# Mutating an antibody Fv against ubiquitin-related modifier 1 homolog

Target, ubiquitin-related modifier 1 homolog: MVWVYLQFSGGLETLFDNVKSHKVDIPSKKPDRTTVKSVVSYIQKKMLKKNPEMFLKGKELRPGILVLINDIDWELGGKEECIVESNDVVLFLSTLHGG

Starting Fv: VH: EVKLHQSGAELVNPGASVKISCKAPGYTLTGSPIEWVKQRPGHGLEWIGEIYPETGTTNYNEKFKDKATFTADTSSNTAYMQLSSLTSDDSAVYYCAKYDWDYWGQGTTVTVSS VL: DIELTQSPSSMYASLGERVTITCKASQDDVDVDNWFQQKPGKSPKTLIYHTDELEDGVPSRFSGSGSGQDYSLIISSLEFEDMGIYYCLQDQYGKATFGGGTKLELK

Modelled complex:
Amino acid sequence: MVWVYLQFSGGLETLFDNVKSHKVDIPSKKPDRTTVKSVVSYIQKKMLKKNPEMFLKGKELRPGILVLINDIDWELGGKEECIVESNDVVLFLSTLHGG
Amino acid sequence: EVKLHQSGAELVNPGASVKISCKAPGYTLTGSPIEWVKQRPGHGLEWIGEIYPETGTTNYNEKFKDKATFTADTSSNTAYMQLSSLTSDDSAVYYCAKYDWDYWGQGTTVTVSS
Amino acid sequence: DIELTQSPSSMYASLGERVTITCKASQDDVDVDNWFQQKPGKSPKTLIYHTDELEDGVPSRFSGSGSGQDYSLIISSLEFEDMGIYYCLQDQYGKATFGGGTKLELK
């Protein structure tokens, strides 16, 4: 198990009853290989119940959502393949707000 | 091979209740949900719902919300499913599984007599 | 509500034959992530996760693929031990749905 703090902002918190921060345990077959892709899969399966199109396009994160891992942009670590470790803070921030 | 261990077969009267146990692997008892699945003879698999043992949080398939009740005892590393008001439609094999489906119990056969 | 339609519902195949089992989702915004094998009198066993990733200890003759509404499990060369019933699953958005199953028997 790898536990992380998931944070949602820029309107995304409305998908999760306006709760901005969630402590979650991410199931992992290989703990040293737990990735942002694993986190997104957990969100899709266990957290995301309404308006999933605001967060996902298929299995992938919708374009226009920024991802920071401990305040570092996920692109520096390989995006979906970024490794997450226990106690990490993963922020999902929508840059598409309004209309 | 590590598997979830379930309680034994049950033969019960219509209208009764039955409680099935599912003991998780011996190291970590919390952190992931336990899934419950029904399989009637000659039929496929049907998801009943899940319980998060650490918090006691439950999520039921709407079809089963008035039939099944989940509980868990983290000190004994055991999850439970109680089936109430049993009818012949409840005769089935019941499985527990981990949320990522890599570990399944051996199944518990419930037979509701006439 | 998501429905998963497996085809065929049953089939006969010979040793060494390539076997394809399909699973069609009723909607295109969910993914069929898992495939299971169930042998008589046994609990289901995971073969495939994340649509196309092989579970540890599963023979390499098994593979999965698919996207949108159309998903497949392939056995490249059938072995005697592969007889049983196969199920697909989607478990997105707080619910889980199994396919109706495909019974694979030796010809």

The site centres on a helix bearing Y42, Q44, K45 and K46, flanked by loops carrying P27, K29, L48 and K59. Antibody residues take the prefix H: (heavy) or L: (light), and target residues take none. Numbering is sequential along each chain. All structures and binding outcomes here are computed predictions, not assay results.

## 1. H:G31L/L:D91F

H:G31 grazes D25, while L:D91 packs against K45 and forms a salt bridge with it. Relative to the starting design, the pair seems to leave predicted complex formation about unchanged, so the start remains the running best. The leucine meets K23 and D25, and the phenylalanine lies against K45 and K46. Added packing may offset the lost salt bridge.

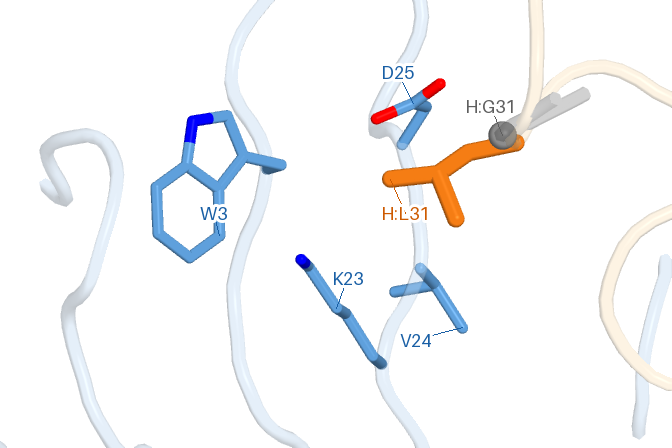
H:G31L near K23 and D25, with the old side chain gray (overlaid on the new pose), the new one orange and target residues blue. Here and below, any dashes link polar atoms that lie close in one sampled model; some don't hold up in repeat predictions, and the text doesn't count them.

## 2. H:D102W/L:G94M

H:D102 forms a salt bridge with K29, and L:G94 shares a backbone hydrogen bond with K45. Introduced into the running best, the mutations produce a predicted gain in binding and are carried forward. The tryptophan rests against K29, which loses contact with L:Y49. The methionine keeps the backbone bond and reaches K46, M47 and K49. Greater nonpolar contact from either residue may explain the gain.

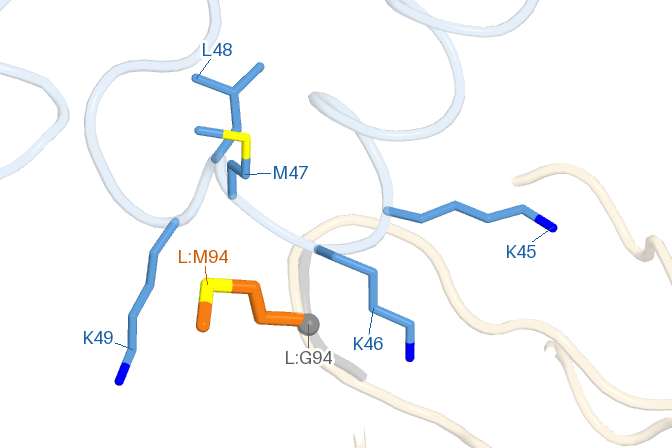
L:G94M beside K45, K46, M47 and K49.

## 3. H:E50R/L:Y93R

H:E50 pairs with the charge of K46. L:Y93 hydrogen-bonds to Q44 and lies across Q44, L48 and P52. Benchmarked against the running best, this mutant ranks lower for predicted binding and is dropped. H:R50 puts a positive charge beside K46, and L:R93 retains only P52. Repulsion and lost packing probably both contribute.

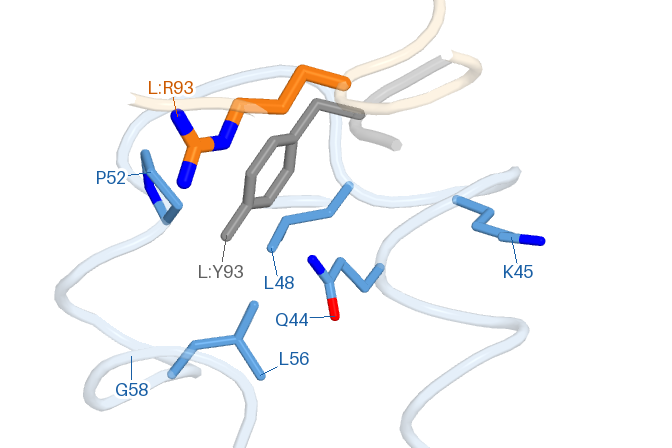
L:Y93R with Q44, L48 and P52.

## 4. L:E55L/L:Y93Q

L:E55 forms a salt bridge with K29, and L:Y93 covers Q44, L48 and P52. In the model, the pair seems to disfavor complex formation, and the running best stands. No reliable bound structure emerges, so it is only an inference that losing the charge or the ring is responsible.

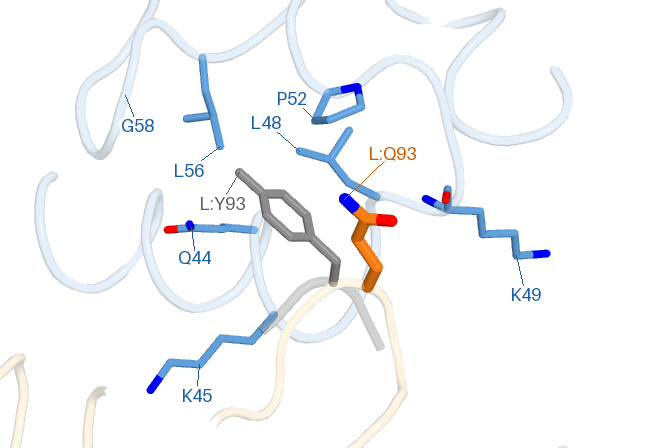
L:Y93Q with Q44, L48 and P52.

## 5. H:E35W/H:Y99L

H:E35 forms a salt bridge with K46, and H:Y99 touches M1. The mutations produce a computed loss in binding and are discarded. The Fv shifts, the tryptophan finds no stable partner and the leucine only brushes K46. H:P33 and H:W102 also lose their packing. Trading an acid for bulk beside K46 plausibly unsettles the fit.

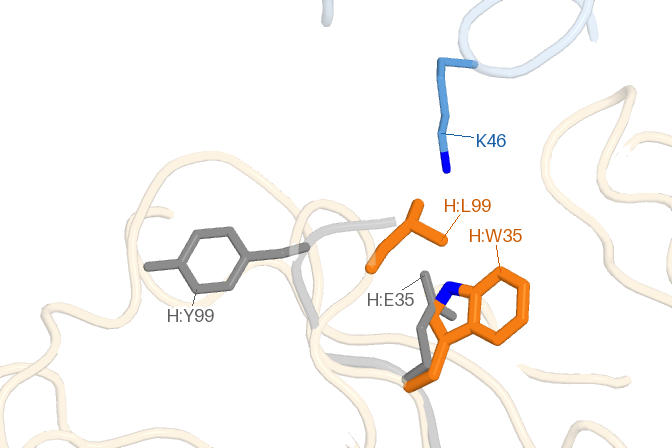
H:E35W/H:Y99L near K46, with the old binder overlaid on the new pose.

## 6. H:G31H/L:M94E

H:G31 skims D25, while L:M94 bonds to the K45 backbone and contacts K46, M47 and K49. This mutant ranks far below the running best for predicted binding and is dropped. Its placement is too uncertain for contacts to explain why, although glutamate may be costly to bury where methionine sat.

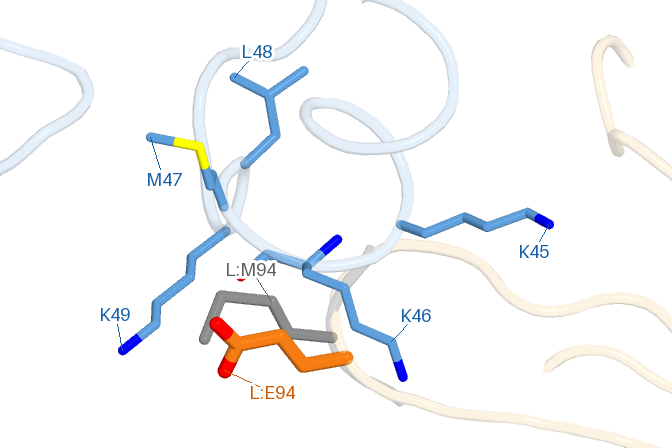
L:M94E with K46, M47 and K49.

## 7. L:D33E/L:D91E

Both aspartates form salt bridges with K45. Relative to the running best, lengthening them seems to strongly favor predicted complex formation, and both mutations are kept. L:E33 still pairs with K45, while L:E91 lies along K45 and bridges to K46. L:Y49 regains K29, and L:Q92 adds a hydrogen bond to Q44. The extra reach probably lets the two acids serve both lysines.

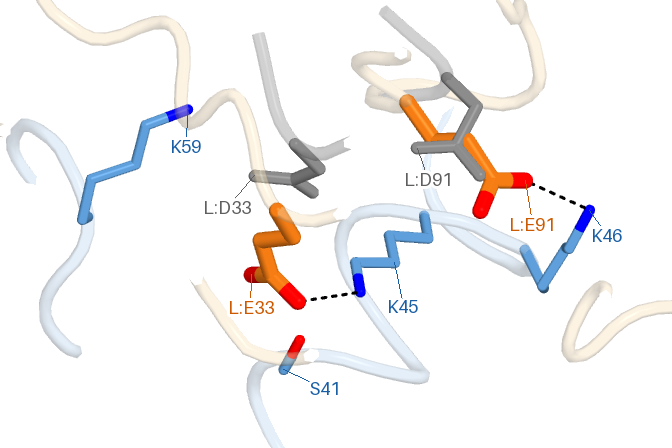
L:D33E/L:D91E with S41, K45, K46 and K59.

## 8. H:T30N/H:P33Y/L:Q92Y/L:Y93E

H:T30 grazes D25, and H:P33 contacts K46. L:Q92 and L:Y93 both hydrogen-bond to Q44, with the tyrosine also covering L48 and P52. The set produces a large predicted loss in binding and is discarded. H:Y33 still meets K46, but H:N30 has no lasting contact and both light-chain replacements only skim the target. A loosened hold around Q44 is a likely cause.

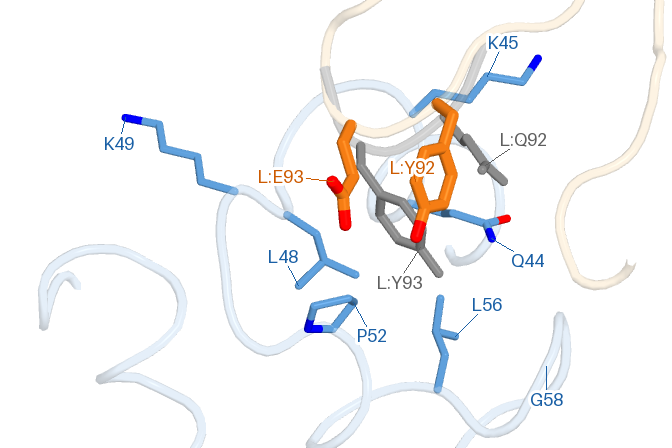
L:Q92Y/L:Y93E near Q44, L48 and P52.

## 9. H:Y99F/L:Y93V

H:Y99 contacts M1, P27 and Y42 and hydrogen-bonds to the D25 backbone. L:Y93 spans Q44, L48 and P52. Benchmarked against the running best, the mutant ranks far lower for modelled binding and is dropped. In a shifted pose, the phenylalanine keeps only M1. The valine preserves the backbone bond to Q44 but packs against K49 instead, suggesting that this bond cannot make up for the two tyrosines' side-chain contacts.

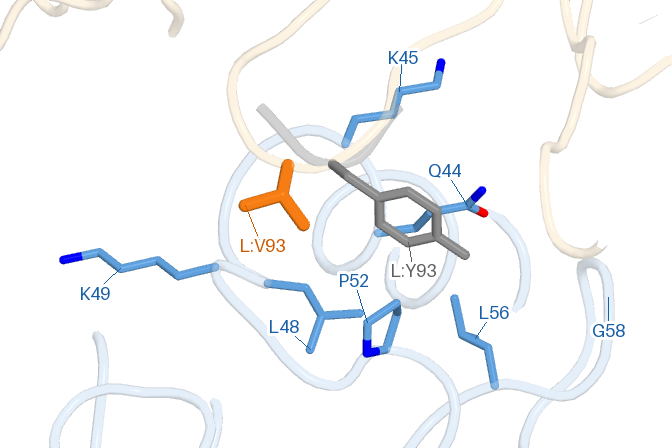
L:Y93V with Q44, L48, K49 and P52.

## 10. L:D29Y/L:Y93H

L:D29 lightly touches G58 and K59, and L:Y93 sits on Q44, L48 and P52. The pair seems to strongly disfavor predicted complex formation and is not kept. L:Y29 stays peripheral, while the histidine retains L48, P52 and the backbone bond but loses packing against Q44. The Fv moves and gives up heavy-chain contacts with K46 and D25, so the smaller, more polar ring may seat it less well.

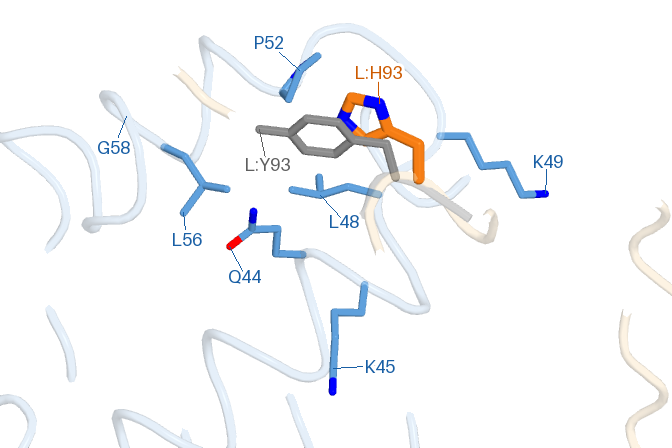
L:Y93H with Q44, L48 and P52.

## 11. H:P33E/H:Y52L/H:E54N/H:D100P

H:P33 touches K46, H:Y52 bonds to the K46 backbone, H:E54 has no stable partner and H:D100 contacts P27. Introduced into the running best, the four produce a predicted gain in binding and are carried forward. H:E33 keeps K46 and hydrogen-bonds to Y42, H:N54 bonds to D25, H:P100 stays on P27 and H:L52 disengages. The new bonds may outweigh the lost ones, including that of H:Y99 to D25, and a neutral amide should suit acidic D25 better than glutamate.

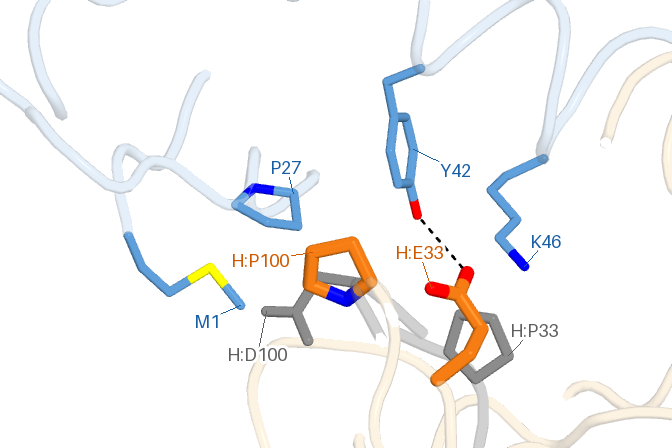
H:P33E/H:D100P with M1, P27, Y42 and K46.

## 12. H:G31N/L:D29H/L:E55D/L:Y93V

H:G31 grazes M1 and D25, and L:D29 skims G58 and K59. L:E55 pairs with K29, and L:Y93 holds Q44, L48 and P52. The mutant ranks far below the running best for predicted binding and is dropped. H:N31 packs against M1 and D25, L:H29 disengages and L:D55 keeps the salt bridge. L:V93 contacts only K49, and heavy-chain bonds to Y42 and D25 disappear. Losing the tyrosine is the likeliest cause.

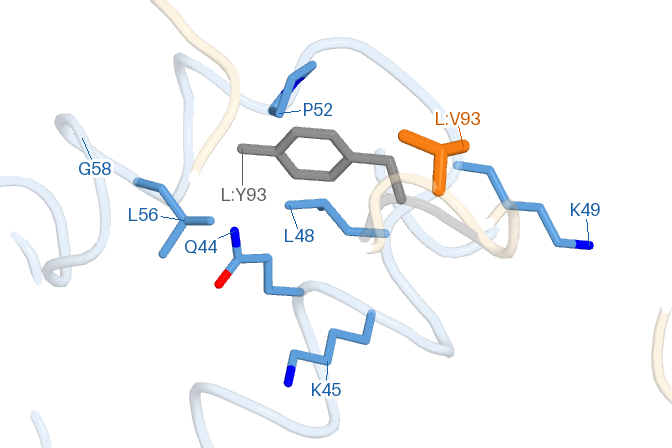
L:Y93V near Q44, L48, K49 and P52.

## 13. H:P53T/H:W102D

H:P53 makes no persistent contact, whereas H:W102 covers P27, S28 and K29. The pair seems to leave predicted complex formation essentially unaffected, and the running best stands. The threonine finds no partner, and H:N54 loses its bond to D25. The aspartate restores a salt bridge to K29, which may compensate for the lost ring.

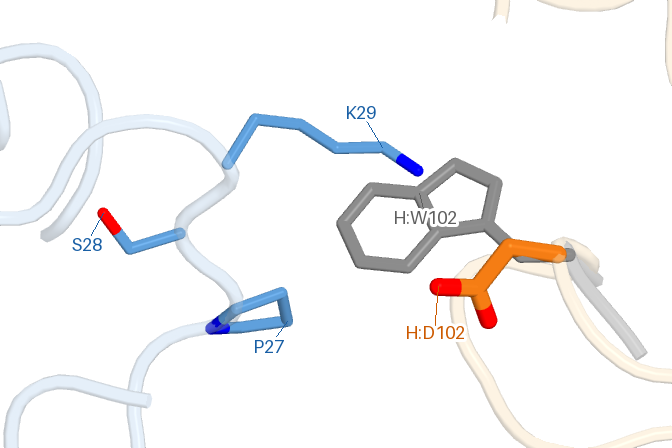
H:W102D beside P27, S28 and K29.

## 14. H:E33Y/H:N54L/H:W102D/L:M94G

H:E33 and H:N54 hydrogen-bond to Y42 and D25, respectively. H:W102 covers P27 through K29, and L:M94 covers K46 through K49. The set produces little net change in predicted binding and is not adopted. H:Y33 packs against Y42 and K46, H:L54 and H:D102 lack stable contacts, and L:G94 keeps only its backbone bond. The tyrosine packing and a new bond from H:N59 to K49 may compensate, but the contacts do not fully explain this tolerance.

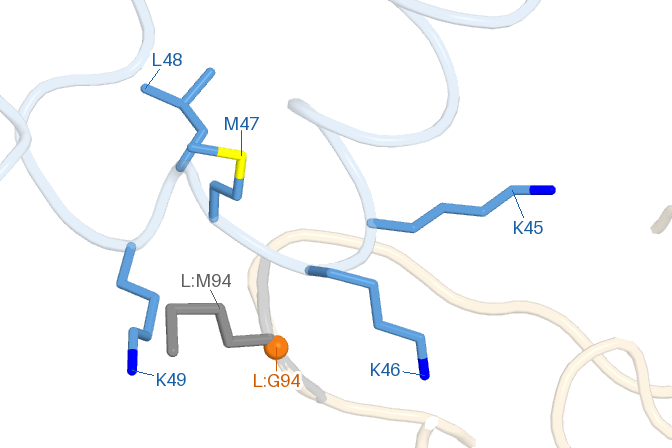
L:M94G beside K45, K46, M47, L48 and K49.

## 15. H:T57S/H:W102D

H:T57 has no consistent partner, and H:W102 lies over P27, S28 and K29. The mutant ranks about equally with the running best for predicted binding and is not adopted. The serine stays unengaged, H:N54 loses its bond to D25 and the aspartate pairs with K29, again suggesting that charge can stand in for packing here.

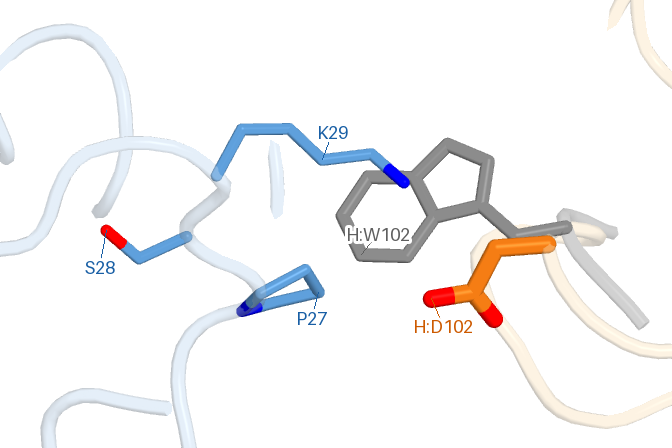
H:W102D with P27, S28 and K29.

## The final design and what the target favors

The overall best is mutant 11, which includes the mutations of mutants 2 and 7. It has a confidently modelled interface and ranks far above the start for predicted binding.

Final Fv: VH: EVKLHQSGAELVNPGASVKISCKAPGYTLTGSEIEWVKQRPGHGLEWIGEILPNTGTTNYNEKFKDKATFTADTSSNTAYMQLSSLTSDDSAVYYCAKYPWWYWGQGTTVTVSS VL: DIELTQSPSSMYASLGERVTITCKASQDDVDVENWFQQKPGKSPKTLIYHTDELEDGVPSRFSGSGSGQDYSLIISSLEFEDMGIYYCLQEQYMKATFGGGTKLELK

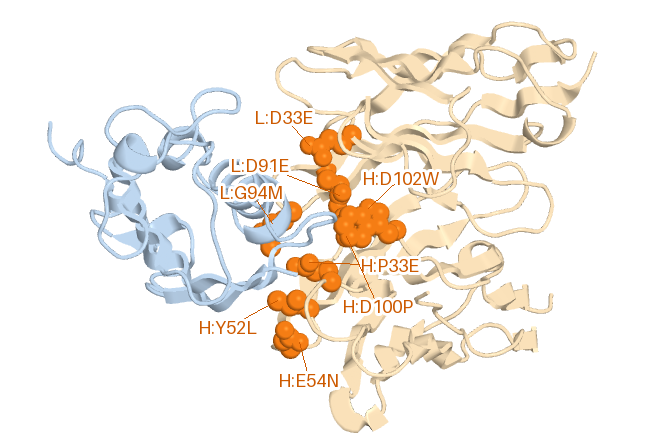
The final complex, with the target pale blue, the binder pale orange and side chains that differ from the start as orange spheres.

The predictions favor acids around the target's lysines: H:E35, H:E50 and L:E91 at K46, L:E33 at K45, L:E55 at K29 and L:D31 at K59. At L:33 and L:91, a pair of glutamates is preferred to aspartates.

They also favor tyrosine at L:93, lying across Q44, L48 and P52. Every mutant replacing it fares worse, although none changes it alone. H:Y99 against P27, Y42 and K46, and L:Q92 at Q44, appear worth keeping on thinner evidence.

Other positions are more permissive. In the combinations tried, H:102 accepts tryptophan or aspartate, H:33 glutamate or tyrosine, and L:94 methionine or glycine. The predictions argue against replacing the heavy-chain acids that bridge to K46 with positive or bulky residues, placing glutamate at L:94, or giving up the tyrosine at L:93.